Interviewer: What is the target, and where does the binder sit?

Designer: It is an anti-sigma factor antagonist from Actinomycetota. The site is mostly helical, with small and hydrophobic side chains among charged ones. The minibinder, 65 residues long, meets it with three strands and a helix.

Interviewer: The target sequence is: MKRACDANITLVTADKHLRIDLRTEQDRVVLALHGELDLVGAPLLQSEIESAPVEAAPLIVLDLEDLQFIDSSGLRVILSTHERARERGQGFALTRGSHQVQRLLSIAGVSGHLQILGSPDELLAPGQKG

The starting binder is: QIELDDGLLHLFRKYFKGKHYYFFFDLKEFNFLLRIYDEDGNIISTAPLSDEEFNEFIASFREEQ

Here is the predicted structure of the unmutated complex.
């Protein structure tokens, strides 16, 4: 049974997996990821991405600053989200994350396909969507 | 209609034991895909990869460091 907390930031678990803090701004939605984006965390992120505030935003930003770990399950969610955003005419961007996360994205060949921001509030140049 | 070649996002490639391994993300099926070529450039196989299989390849590349 769902609880009536849909208007607030969704917290999945704070003990050892993924916690997602969502904030909606005028020109974007920012999802700040804390913990591990793995087999357990990836479905949680997918669920948040499918929420109405995220689907309605002109730009989706995943803030990886506090992400401790990511694997192929997380990469698949990121890449599928990128393609779905492109299809909807939404922008999609990440922040860099830790050195460990950046290195994984680079080794997996993912970072070259994605817009990377220096901070979650960085402005995008006109015409650089998708 | 164009099939896998139009909907594939190239991620990286690796040369190993005389073969070229090309890793893609399939933008239509949302899965990872491996295509293997021989030294002459002929396709030996094309098959999707599970998340776990892809993860194993990524882990092996980190060990080469």

What kind of evidence are we discussing?

Designer: Every structure and binding effect here is computed, not measured. Each step is compared with the parent sequence, meaning the best design so far.

Interviewer: The first step is F25Q. How does it bind compared with the parent sequence?

Designer: It is predicted to bind far more weakly. The binder's F25, on the second strand, rests against the target's R76, L79 and S80. The variant has no reliable pose, but polar glutamine is probably a poor substitute for a ring covering leucine and the hydrocarbon stem of arginine.

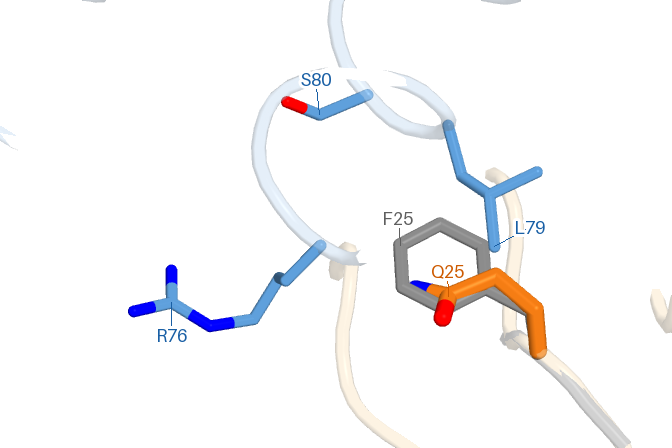
F25Q laid onto the earlier pose, with the old side chain gray, the new one orange, and target residues R76, L79 and S80 blue. Dashes in these pictures mark polar contacts in a single prediction; the text counts only contacts that most of the models share.

Interviewer: What is your verdict on L11F/F30E: help, hindrance or neither?

Designer: A large predicted hindrance. In the parent sequence, L11 on the first strand touches the target's G109, while F30 on the third lies across the target's S80, E83 and R84. The variant cannot be placed with confidence, and this step cannot divide the blame between the edits.

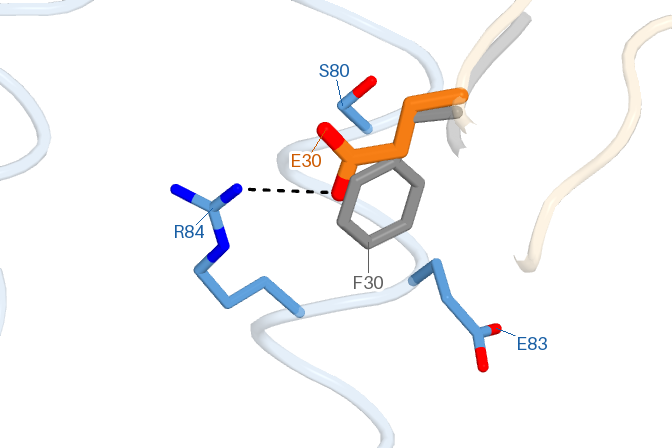
F30E beside target residues S80, E83 and R84.

Interviewer: Does F12M bind more tightly or more loosely?

Designer: Far more loosely, by prediction. The binder's F12, on the first strand, sits against the target's A108. Methionine is also hydrophobic, so that property alone seems insufficient. Its flexibility may be the cost, though there is no dependable pose to check.

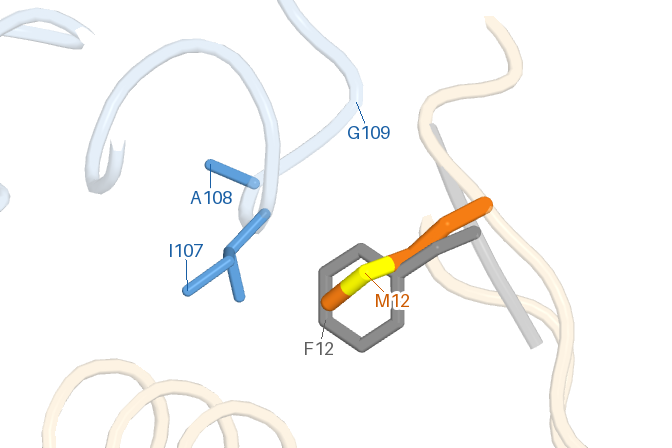
F12M beside target residues I107, A108 and G109.

Interviewer: How does F30E compare on its own?

Designer: Its modelled binding is far weaker, again without a trustworthy pose. Glutamate removes the ring covering the target's S80, E83 and R84, and may be repelled by E83. This edit is enough for a large loss, which leaves the effect of L11F unknown.

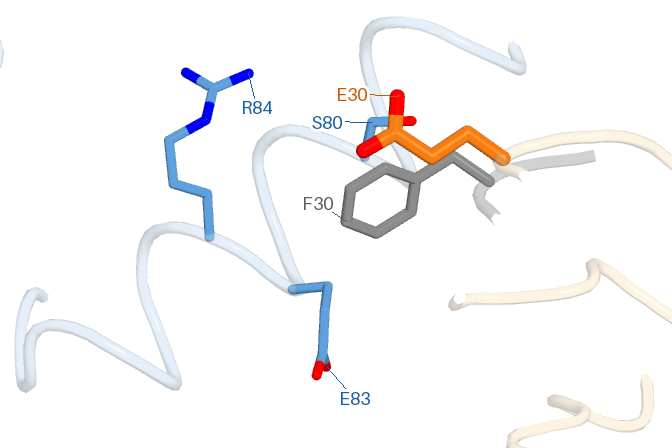
F30E with target residues S80, E83 and R84.

Interviewer: Is F12T a help, a hindrance or neither?

Designer: A predicted help, and it joins the parent sequence. T12 keeps the contact with the target's A108. Elsewhere, the binder's L11 gains the target's L79, while the binder's I58 loses the target's I107. Threonine is short and branches near the backbone, which suits strands, so it may seat this strand better than bulky phenylalanine or flexible methionine.

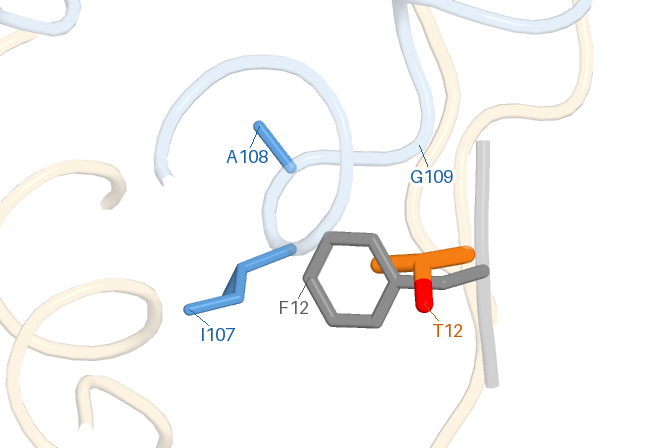
F12T beside target residues I107, A108 and G109.

Interviewer: With T12 in place, is F30E tighter or looser?

Designer: Much looser in the model. E30 touches the target's S80 and forms a salt bridge with its R84, but the packing against E83 and R84 disappears. The binder's F25 also loses its packing on the target's S80, as does the binder's D51 on the target's R76. The charge pair apparently cannot repay those losses.

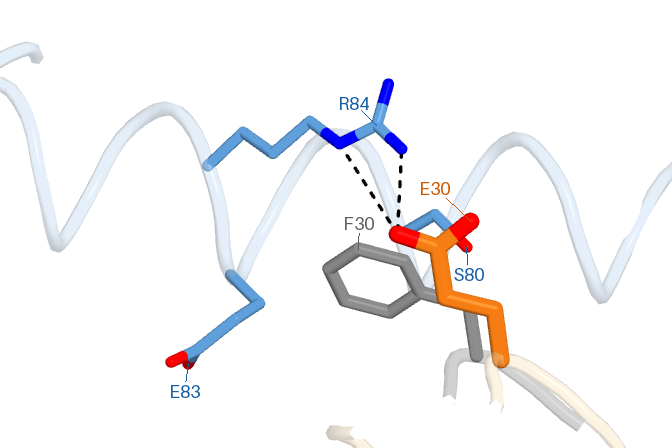
F30E near target residues S80, E83 and R84.

Interviewer: Describe how R62A compares with the parent sequence.

Designer: It is expected to bind more tightly, and it is carried forward. R62, on the binder's helix, only grazes the target's L104 and I107, and alanine just brushes the target's R103 and I107. Such faint contacts explain little. Removing a long, positive side chain near the target's R103 may relieve repulsion or crowding.

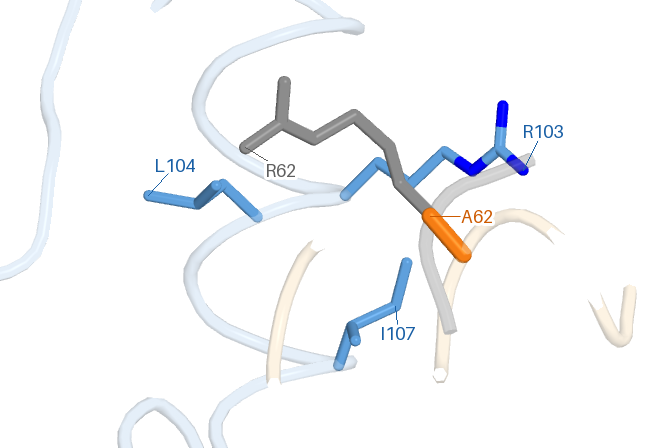
R62A beside target residues R103, L104 and I107.

Interviewer: Your verdict on L11Q/F61W?

Designer: A major hindrance to computed binding. In the parent sequence, L11 lies against the target's L79, and F61 on the helix meets the target's I107. Glutamine makes one hydrophobic contact polar, and tryptophan might crowd the other. No convincing pose emerges, and either edit or both could be responsible.

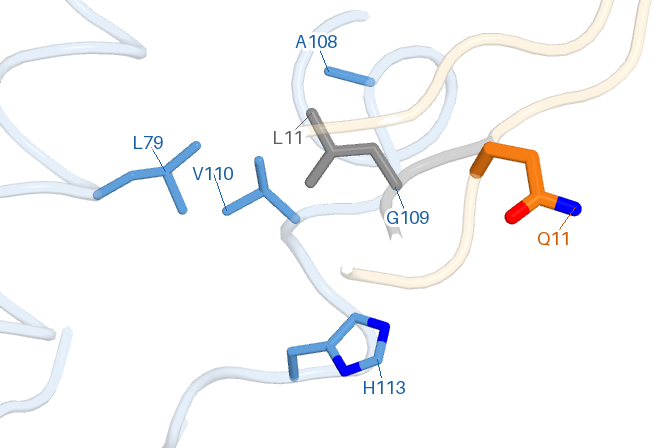
L11Q among target residues L79, A108, G109, V110 and H113.

Interviewer: Now that the parent sequence includes A62, does F30E tighten or loosen binding?

Designer: It is predicted to loosen it. E30 again pairs with the target's R84, but keeps none of the ring's packing. The binder's Q65 gains contact with the target's I107, while the binder's D51 loses packing on the target's S73. Across these backgrounds, covering the patch seems worth more than matching one of its charges.

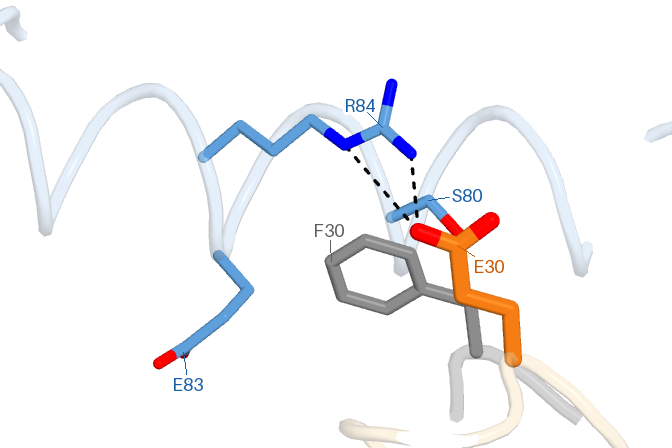
F30E alongside target residues S80, E83 and R84.

Interviewer: How does F25L/E52D compare?

Designer: Predicted binding is far weaker, and the pose is uncertain. Leucine offers less surface than the ring that covers the target's R76, L79 and S80. E52, on the binder's helix, hardly reaches the target's S72. That makes F25L the likelier cause, but aspartate also tends to destabilize helices, and neither edit is isolated.

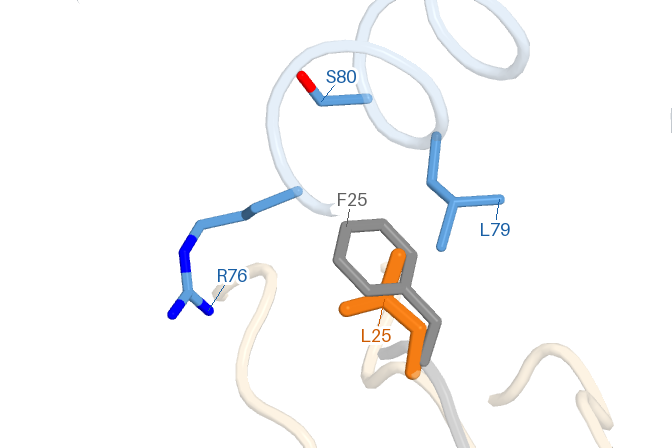
F25L beside target residues R76, L79 and S80.

Interviewer: Does H10P/I58L help, hinder or do neither?

Designer: It helps predicted binding, and both edits enter the parent sequence. On the first strand, P10 keeps the backbone hydrogen bond to the target's H113 and adds packing against it. On the helix, L58 reaches the target's L104, I107 and A108, where isoleucine meets only A108.

The binder's T12 also gains hydrogen bonds to the backbone of the target's I107 and A108, although the binder's D51, F54 and N55 each give up some packing. A closer fit around that target stretch is plausible, but the credit belongs to the pair.

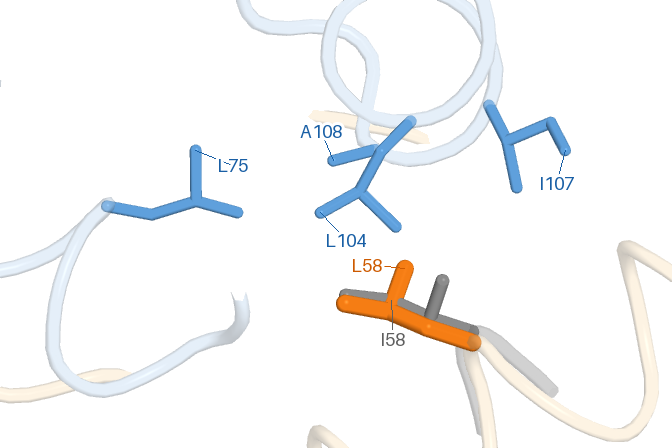
I58L among target residues L75, L104, I107 and A108.

Interviewer: Is Q1E tighter or looser?

Designer: Neither; it is modelled to bind about as well, so the parent sequence stays. This position is in a loop at the binder's tip, where neither side chain makes lasting contact with the target.

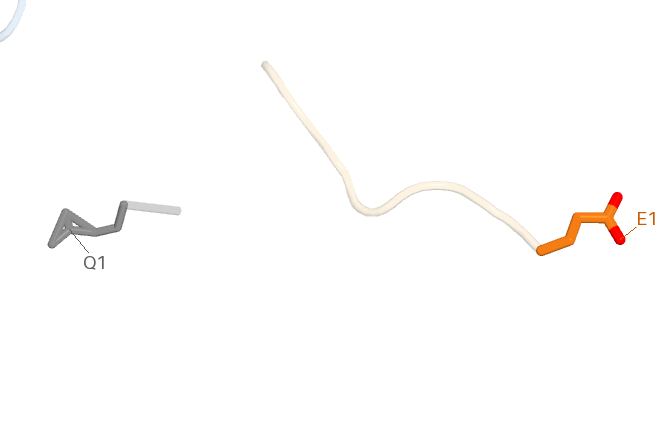
Q1E with the old binder laid onto the new pose, and no target residue near enough to draw.

Interviewer: Describe how Q1E/F32W binds.

Designer: About as the parent sequence is predicted to, and it is not kept. E1 remains clear of the target. On the third strand, W32 keeps phenylalanine's contacts with the target's S72, L75 and R76 and adds its L79. However, the binder's L11 loses that same leucine, so the gain and loss may cancel.

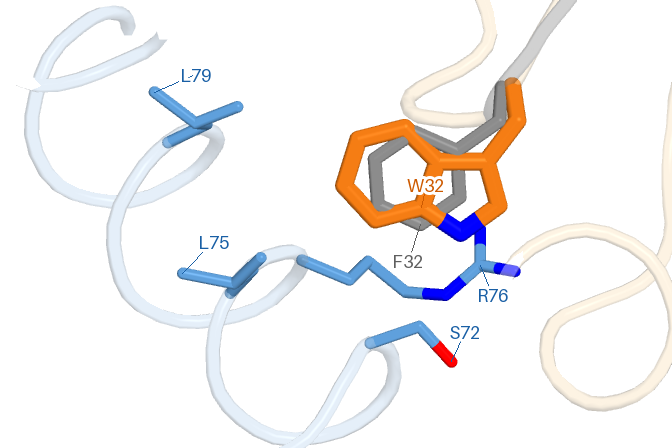
F32W beside target residues S72, L75, R76 and L79.

Interviewer: And F32W/D38S: help or hindrance?

Designer: Neither, really, by computation, so the parent sequence stands. W32 again reaches the target's L79 as the binder's L11 loses it. Binder position 38 lies in a loop and has no consistent target contact as either aspartate or serine.

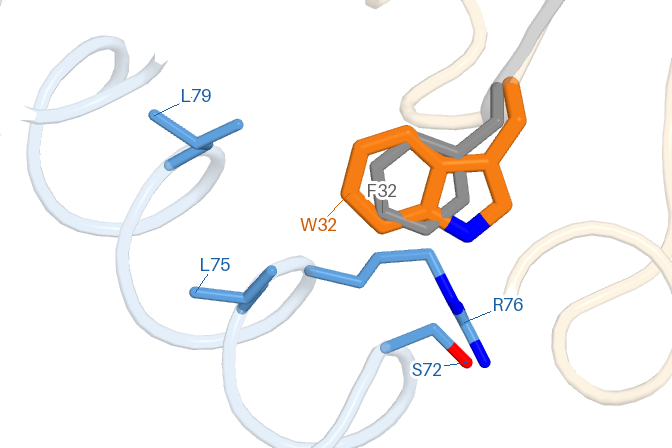
F32W with target residues S72, L75, R76 and L79.

Interviewer: Does Y37L bind more tightly or more loosely?

Designer: Neither; expected binding is about the same, and the edit is left out. Position 37 shares the binder's third strand with F30 and F32, but neither tyrosine nor leucine steadily engages the target from there. That probably explains why this ring is dispensable.

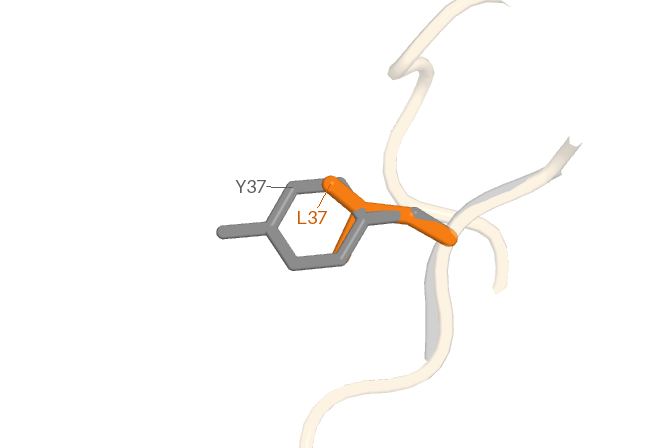
Y37L, with no target residue near enough to draw.

Interviewer: How does F32W alone compare with the parent sequence?

Designer: It is predicted to bind about equally, and is not adopted. The target's L79 again trades the binder's L11 for W32, which ties the exchange to this edit. A larger side chain may add nothing when it takes over a neighbor's contact.

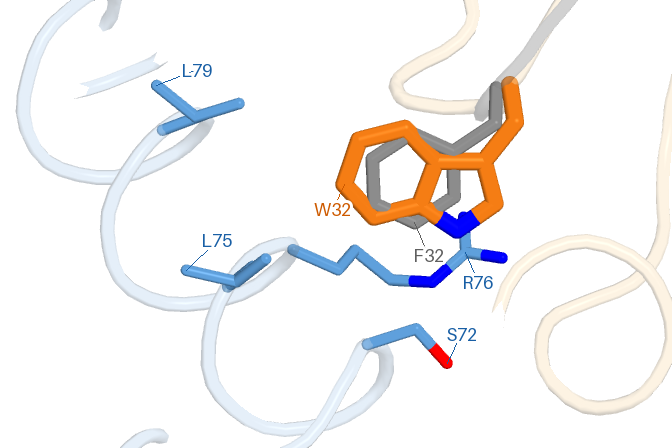
F32W near target residues S72, L75, R76 and L79.

Interviewer: Which design is best overall?

Designer: The one carrying H10P/F12T/I58L/R62A. It is predicted to bind far better than the starting binder, with a confidently modelled interface.

Its sequence is: QIELDDGLLPLTRKYFKGKHYYFFFDLKEFNFLLRIYDEDGNIISTAPLSDEEFNEFLASFAEEQ

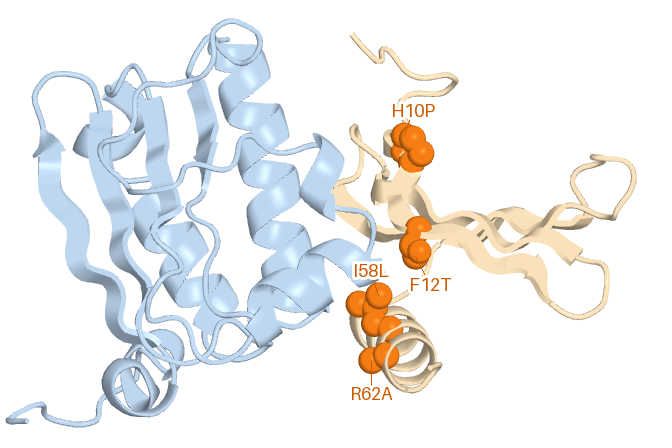
The whole final complex, with the target pale blue, the binder pale orange, and side chains that differ from the start as orange spheres.

Interviewer: What does this target want from a binder?

Designer: The predictions favor aromatic rings at binder positions 25, 30 and 32, covering the target from S72 to R84. Phenylalanine serves at all three, with tryptophan about equal at 32. On the binder's first strand, they favor compact threonine at 12 against the target's A108. Beside it, the best design has L11 on the target's L79, and L9 and P10 on the target's H113.

On the binder's helix, D51 and N55 hydrogen-bond to the target's S72, and D51 pairs with the target's R76, though no step tests them. The binder's L58 and F61 supply hydrophobic cover around the target's I107, with L58 favored in combination with P10. Small, neutral alanine is preferred to arginine at binder position 62.

The predictions argue against glutamine at binder position 25, methionine at 12, and the pairs L11Q/F61W and F25L/E52D. They also consistently favor keeping the ring at binder position 30 over glutamate, even when glutamate offers a salt bridge.